# Reading a Designed Interface, One Substitution at a Time

The target here is the leucine-responsive regulatory protein from Pseudomonadota, a DNA-binding regulator that helps bacteria adjust gene expression to leucine. The sequence used may be one domain of it. The binder is a minibinder of 88 residues.

Target sequence: MEALDKIDRLILRTLQADGRATYDQIAEQVSLSPSAVLRRVKRLEESGVIDRYVALVRPEVIGLGLTAYLNVRLEKHTESHKRNPMDLFRASVQTWPEVVECAALTGDMDYLLRVVVADMGHYSRFIMDTLLKHPSVEDCKTSFVLDRVKATTAVPV

Starting design: EDDFEKAAKAFEDGGDRSLYVHFRKKGGHIYVIFSPPDAEKVSIKMLELFLEAAESLIDERKDDKTLKEQLKKYMKKLKKILKKKKKQ

A model of the two together, with the target as the first chain:
Amino acid sequence: MEALDKIDRLILRTLQADGRATYDQIAEQVSLSPSAVLRRVKRLEESGVIDRYVALVRPEVIGLGLTAYLNVRLEKHTESHKRNPMDLFRASVQTWPEVVECAALTGDMDYLLRVVVADMGHYSRFIMDTLLKHPSVEDCKTSFVLDRVKATTAVPV
Amino acid sequence: EDDFEKAAKAFEDGGDRSLYVHFRKKGGHIYVIFSPPDAEKVSIKMLELFLEAAESLIDERKDDKTLKEQLKKYMKKLKKILKKKKKQ
């Protein structure tokens, strides 16, 4: 993959801040023609440097007022298991709309989940009826988010 | 001793500075620990949030006497800290 130059980085910074920025708007910022910007953006899309475009929704505005981070530990895979606990959990988590991020981590816990729910009642139902009912799950440690001090989708280009 | 047992011991000793809820499944039973707060550092907002969590969890598992007793014991400790902080 070809290295990003200064113009590519400016384009990416602009689009990460405003995905609806037009080629004309970008062209003014980087002192190129709109057609030159178009070619660069298409290359960045085709190469996979630009992954996708999405709308970002503020959860609290739509009634999802509680965010929590969950550290989850799974039972260990043994020869007696019919199916790998990690494979079961990974498949299940894809179906849980409350879980907006799930990362496998090094350390004493296996996964970190970011969970977005309406309120404490919704959290309690998710914990008791969904997460802890899952056969692979041994432990769950919850930390509630008190304040989102910084929340950005941008990466430093 | 694992992290769950360490957290339970820390709660009894009053040493844990952060609030979290830890669930463990063992032998078909669910066990719960709320970490003890650092009374100097814990906010009123955090205490109220964890009291709400404990009440909600009790409502969700009304028929689990052991879990309910654990949550009520934890709530009593949090209410004492909250009352003290509101006087300050």

In the starting model, the binder lays its first strand beside a target strand: V21, F23 and K25 pair through their backbones with the target's T142, C140 and E138. The binder's second helix rests near the target's helix around M120, S124 and M128, with L49, F50 and A53 also reaching F144. All of this is modelled, and so is every binding outcome below: nothing here has been observed at the bench.

Each mutant is compared with the parent, meaning the best design so far. Edited residues always belong to the binder.

## R24A/S56R

Q: Would you be so kind as to tell me whether the R24A/S56R mutant binds the target more tightly or more loosely than the parent?

A: Much more loosely, by prediction, so the parent stays. R24, on the first strand, forms a salt bridge with the target's D139. S56, on the second helix, hydrogen-bonds to S124 and the backbone of M120. The mutant has no dependable modelled pose. Alanine cannot replace the salt bridge, and arginine is far bulkier than serine, so either change may contribute.

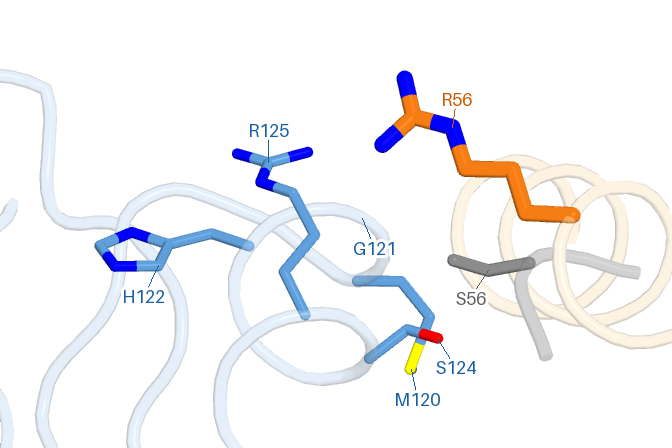
The S56R substitution near the target's M120, G121, H122, S124 and R125, with the old side chain gray, the new one orange and the target's residues blue. In every panel, a dashed line is a polar contact in that particular model; a bond that most other predictions lack is treated as absent in the text.

## H22Y/K45Q

Q: Should H22Y/K45Q be considered a gain-of-binding mutant?

A: Yes, it is predicted to gain binding, and it becomes the new parent. On the first strand, H22 bonds to the target's D139 and rests on K141. Y22 keeps both contacts and adds a hydrogen bond to R73. On the second helix, Q45 gives up K45's bond to the backbone of L146. Tyrosine's larger, still polar side chain probably helps, though the two substitutions are not separated.

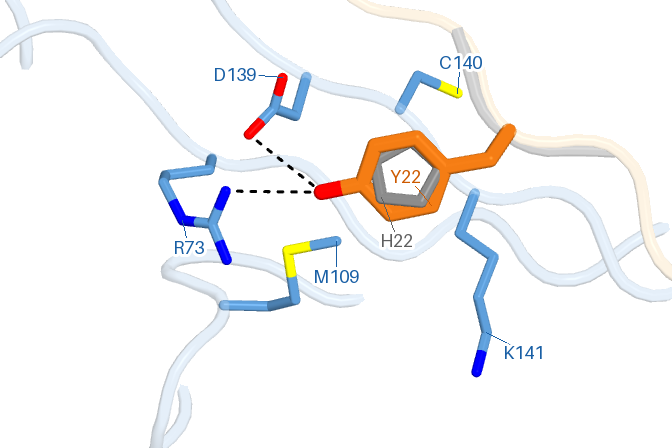
The H22Y substitution beside the target's R73, M109, D139, C140 and K141.

## A7N/I30M

Q: Does A7N/I30M leave binding unchanged?

A: No, predicted binding goes down sharply, and the parent stays. A7, on the first helix, has no lasting target contact, while I30, on the second strand, sits against the target's L132. The mutant's placement cannot be trusted, and methionine is also greasy, so the contacts don't explain the size of the drop.

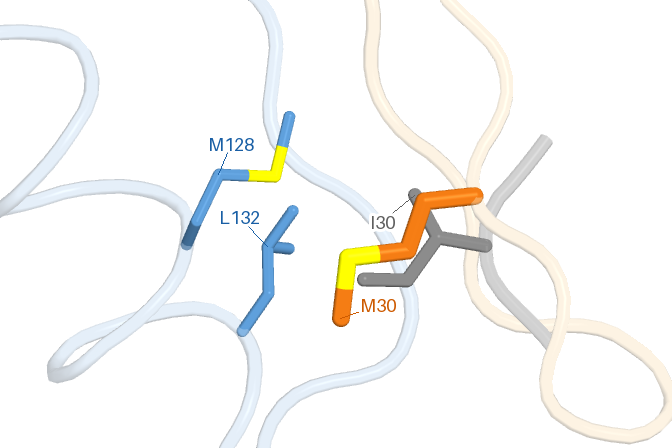
The I30M substitution near the target's M128 and L132.

## Y22I/S56Y

Q: Would the Y22I/S56Y mutant outcompete the parent for the target?

A: No, it would plausibly lose by a wide margin in the predictions; the parent remains. Y22 hydrogen-bonds to the target's R73 and D139, which isoleucine's side chain cannot do. At position 56, a large ring replaces a small serine that bonds to S124 and the M120 backbone. With no reliable pose for the mutant, the lost polar contacts and the added bulk are both only candidate causes.

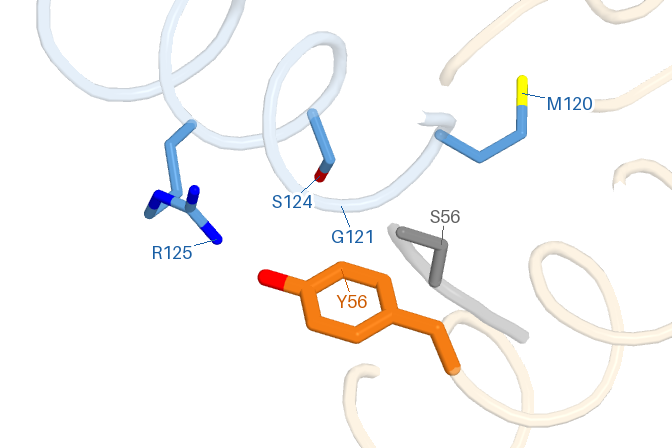
The S56Y substitution near the target's M120, G121, S124 and R125.

## F11I/F23A

Q: Would you kindly say whether the F11I/F23A mutant binds more tightly or more loosely than the parent?

A: Far more loosely, according to the predictions, so the parent is kept. F11, in a loop, has no steady target contact in this parent. F23, on the first strand, covers the target's I127, M128 and L132. Alanine is probably too small to cover that greasy patch, although the mutant's pose is too uncertain to show what replaces it.

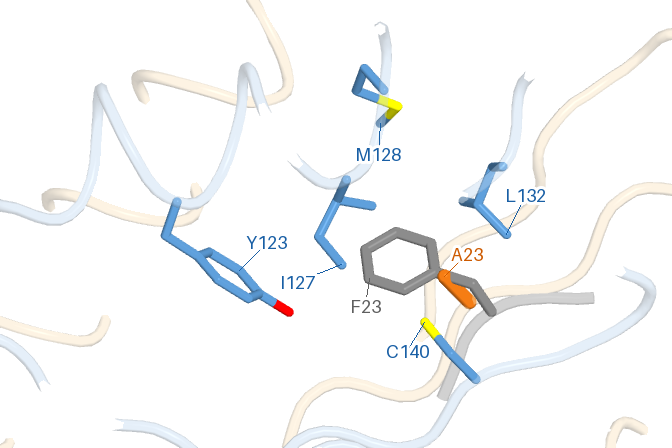
The F23A substitution near the target's Y123, I127, M128, L132 and C140.

## F23W/L49A

Q: Should F23W/L49A be considered a gain-of-binding mutant?

A: No, it is predicted to lose binding heavily, and the parent stands. W23 keeps F23's contacts and adds a hydrogen bond to the target's Y123. On the second helix, A49 loses L49's contact with F144 and keeps only a faint one with M120. S56 also loses its bond to the M120 backbone. The smaller side chain at 49 may leave a gap, but the pair can't be untangled.

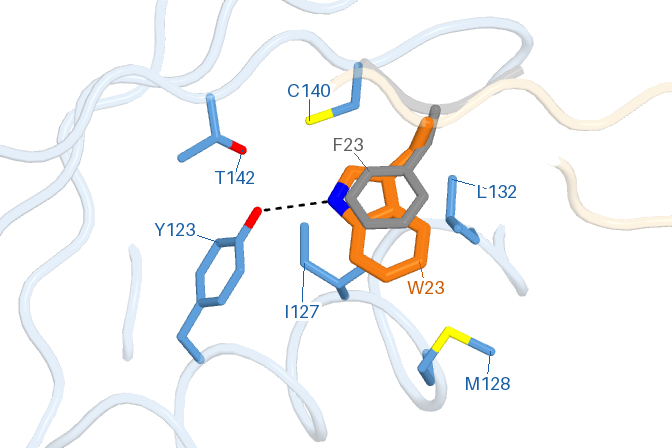
The F23W substitution near the target's Y123, I127, M128, L132, C140 and T142.

## F23Y/K25G

Q: Does F23Y/K25G leave binding unchanged?

A: No, the predictions put it far below the parent, which is retained. K25's side chain reaches the backbones of the target's L132, H134 and V137. Glycine has no side chain to make those bonds, a likely part of the loss. F23Y adds a polar group over a greasy patch, but without a dependable pose its share is unknown.

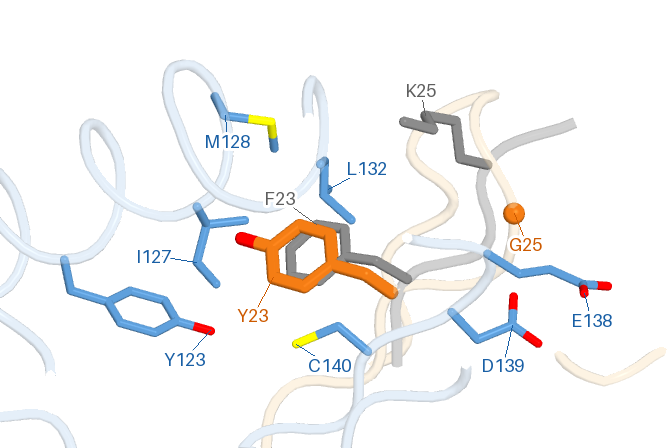
The F23Y and K25G substitutions near the target's Y123, I127, M128, L132, E138, D139 and C140.

## F23L/E60V

Q: Would the F23L/E60V mutant outcompete the parent for the target?

A: Yes, plausibly it would, by prediction, and it becomes the new parent. L23 keeps its contact with the target's L132 and its backbone pairing with C140, but gives up I127 and M128. Late in the second helix, V60 still touches S124, R125 and M128, without the negative charge E60 held near D129. Removing that repulsion may help. F4, on the first helix, also gains contact with M120 and F144.

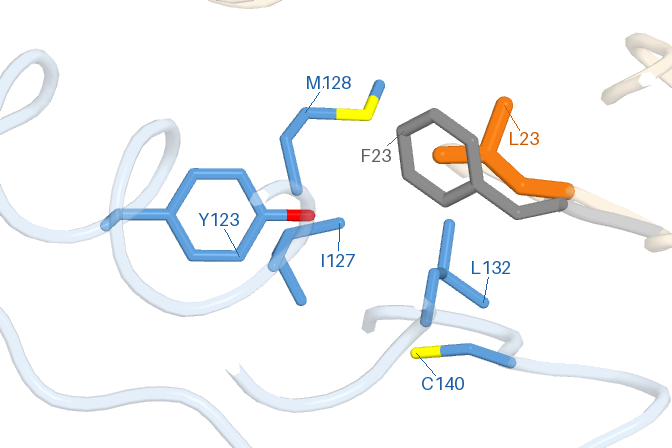
The F23L substitution near the target's Y123, I127, M128, L132 and C140.

## R24K/S56A

Q: Could you tell me whether the R24K/S56A mutant binds more tightly or more loosely than the parent?

A: Much more loosely, the predictions say, and the parent stays. K24 keeps the salt bridge to the target's D139 but not R24's closer packing there. A56 still rests on M120, yet its side chain cannot make S56's bond to the M120 backbone. That lost polar contact is a plausible cause, not an isolated one.

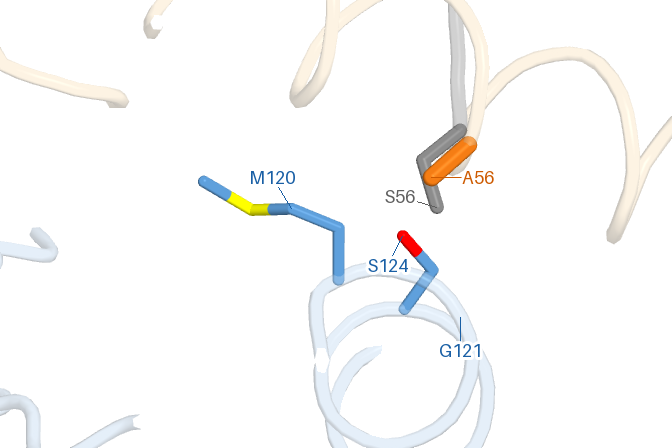
The S56A substitution near the target's M120, G121 and S124.

## R24K/I30T

Q: Should R24K/I30T be considered a gain-of-binding mutant?

A: No, it is predicted to lose binding by a large margin; the parent is unchanged. K24 keeps its salt bridge with the target's D139 and gains one with E138. T30 leaves L132 for M128, and F4 loses L66, M120 and F144. Threonine is more polar than isoleucine, which may suit this greasy spot less well.

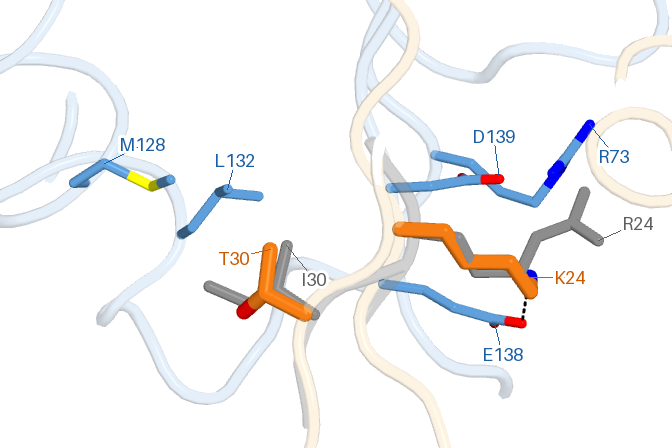
The R24K and I30T substitutions near the target's R73, M128, L132, E138 and D139.

## E1M/Y20Q

Q: Does E1M/Y20Q leave binding unchanged?

A: No, predicted binding goes down, plainly though not drastically, and the parent stays. Position 1 has no lasting target contact before or after. In the loop before the first strand, Q20 keeps Y20's contact with the target's K141 and even adds a hydrogen bond to S143. These contacts don't account for the loss.

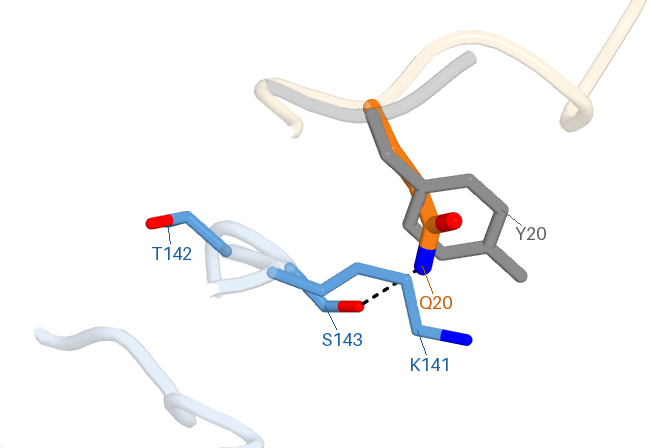
The Y20Q substitution near the target's K141, T142 and S143.

## F4Y/A8S

Q: Would the F4Y/A8S mutant outcompete the parent?

A: No, it would plausibly lose in the predictions, by a clear but not extreme margin; the parent holds. Both residues are on the first helix. F4 touches the target's L66, M120 and F144, and A8 touches L146; Y4 and S8 keep none of this. Each substitution adds a hydroxyl group to a greasy contact, which probably fits poorly.

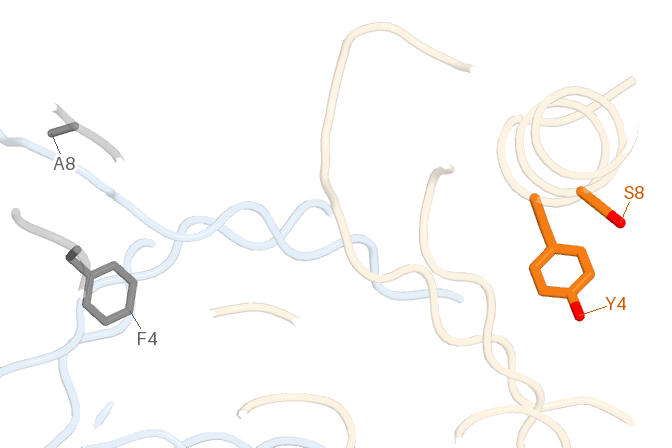
The F4Y and A8S substitutions, with the old binder laid onto the new pose and no target residue close enough to be drawn.

## A8L/Y20L

Q: Does the A8L/Y20L mutant bind more tightly or more loosely than the parent, if I may ask?

A: Far more loosely, by prediction, so the parent stays. L20 still touches the target's K141, but L8 loses A8's contact with L146. Leucine is larger than alanine and may not fit against the target there, though the contacts don't settle which substitution matters more.

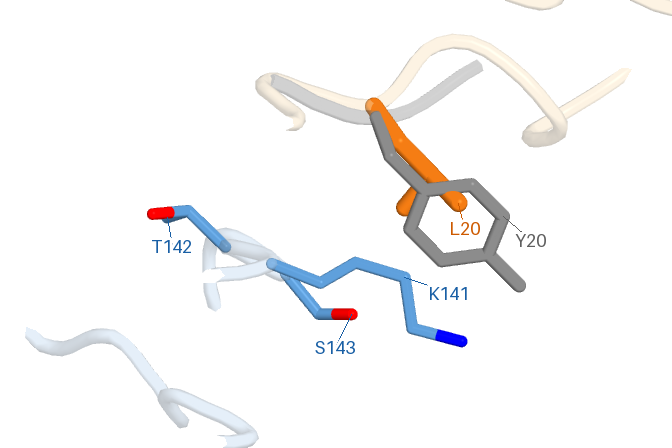
The Y20L substitution near the target's K141, T142 and S143.

## I30L/F50Y

Q: Should I30L/F50Y be considered a gain-of-binding mutant?

A: No, a large loss is predicted, and the parent remains. Locally little looks wrong: L30 keeps the target's L132 and adds M128, and Y50, on the second helix, still touches F144. The visible damage is elsewhere, where F4 loses L66, M120 and F144. Why these substitutions would cause that is not clear from the contacts.

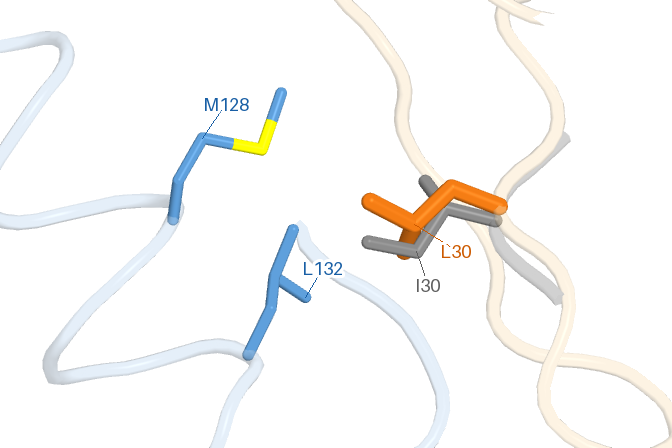
The I30L substitution near the target's M128 and L132.

## F4Y/R61Y

Q: Does F4Y/R61Y leave binding unchanged?

A: No, predicted binding falls steeply, and the parent is kept. R61, just after the second helix, forms a salt bridge with the target's D129 and bonds to the backbone of M128. Tyrosine lacks the positive charge for that salt bridge, a likely cost. The F4 change comes along with it, and the mutant's pose is unreliable.

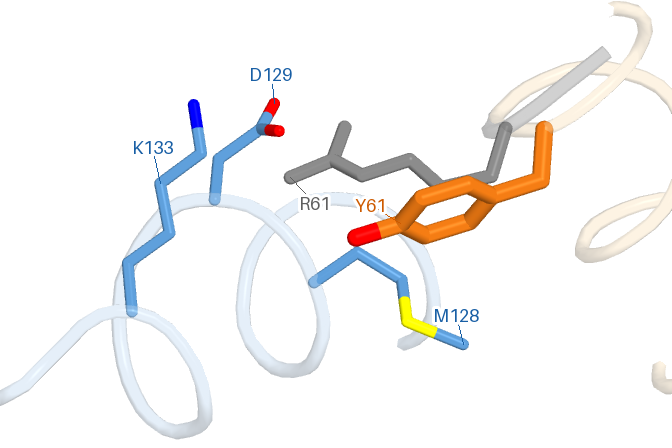
The R61Y substitution near the target's M128, D129 and K133.

## Y20Q/L23W

Q: Would the Y20Q/L23W mutant outcompete the parent for the target?

A: No, plausibly it would lose badly, the predictions suggest; the parent stays. W23 gains contacts with the target's I127, M128 and C140 and a hydrogen bond to Y123. Q20 swaps K141 for a bond to S143, and F4 loses L66, M120 and F144. The bulk of tryptophan may disturb the fit, despite its richer local contacts.

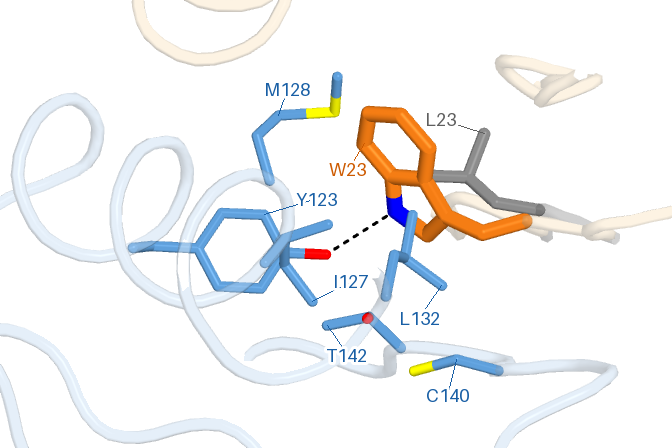
The L23W substitution near the target's Y123, I127, M128, L132, C140 and T142.

## K25R/L49K

Q: Would you please tell me whether the K25R/L49K mutant binds more tightly or more loosely than the parent?

A: Much more loosely, in the predictions, and the parent stays. R25 keeps the positive charge of K25, which bonds to the backbones of the target's L132, H134 and V137. L49 lies lightly against M120, F144 and L146, where lysine's charge is probably unwelcome. No trustworthy pose exists to check either idea.

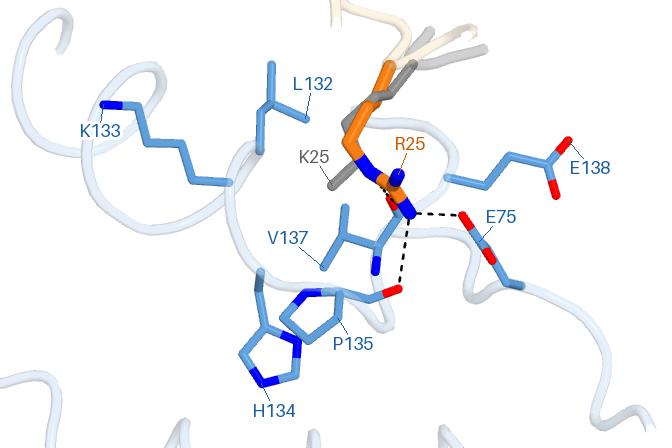
The K25R substitution near the target's E75, L132, K133, H134, P135, V137 and E138.

## R24Y/K25F

Q: Should R24Y/K25F be considered a gain-of-binding mutant?

A: No, it is predicted to lose binding by a wide margin, and the parent stands. Both substitutions swap a positive charge for an aromatic ring. Y24 cannot form R24's salt bridge with the target's D139, and F25's side chain cannot make K25's hydrogen bonds. These losses probably matter, though the mutant has no dependable pose.

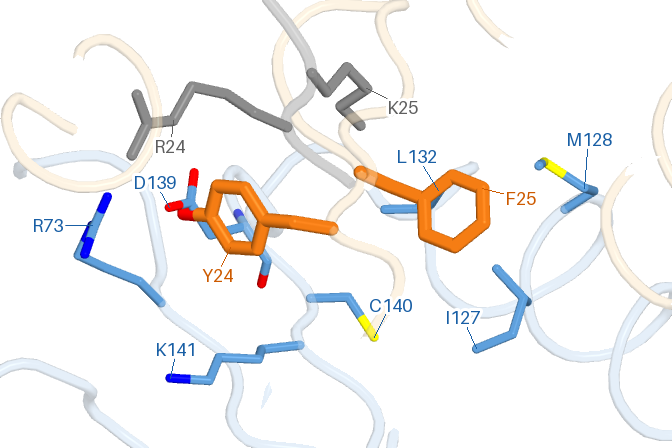
The R24Y and K25F substitutions, with the mutant laid onto the parent's pose, near the target's R73, I127, M128, L132, D139, C140 and K141.

## The final design

The F23L/E60V mutant is the overall best. It carries H22Y, K45Q, F23L and E60V, and is predicted to bind far better than the starting design.

Final design: EDDFEKAAKAFEDGGDRSLYVYLRKKGGHIYVIFSPPDAEKVSIQMLELFLEAAESLIDVRKDDKTLKEQLKKYMKKLKKILKKKKKQ

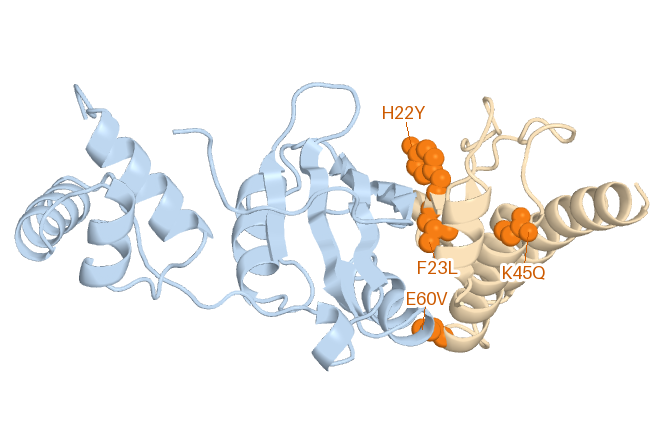
The whole final complex, with the target pale blue, the binder pale orange and the side chains that differ from the start shown as orange spheres.

## What this target wants from a binder

Every mutant here changes two positions, so these lessons are what the predictions favor, not proven rules for single residues.

The first strand carries much of the interface. Position 22 favors tyrosine, which meets the target's D139 and K141. Position 23 favors a mid-sized greasy side chain: leucine is in the best design, while alanine, tyrosine and tryptophan all appear in losing pairs. Position 24 favors arginine beside D139. Lysine keeps the salt bridge yet sits in two losing pairs, so charge alone may not be enough. Position 25 favors lysine, whose side chain reaches the target's backbone from L132 to V137; glycine, arginine and phenylalanine all come with large losses.

On the second helix, a small serine at 56 suits the contacts with M120 and S124, and alanine, arginine and tyrosine all accompany large losses. Position 49 favors leucine over alanine or lysine. Position 60 favors uncharged valine near D129, and just beyond it, R61 supplies the positive charge that D129 can pair with.

The greasy edges matter too. Phenylalanine at 4 and alanine at 8 suit the patch formed by L66, M120, F144 and L146, and isoleucine at 30 suits L132. Tyrosine at 20 is also best left alone, though the contacts don't say why.

What to avoid, then, is negative charge near D129, lost positive charge near D139, added polarity in the greasy patch, and bulk at position 56. A richer set of local contacts is no guarantee either: tryptophan at 23 gains several, and both mutants carrying it are still predicted to bind far worse.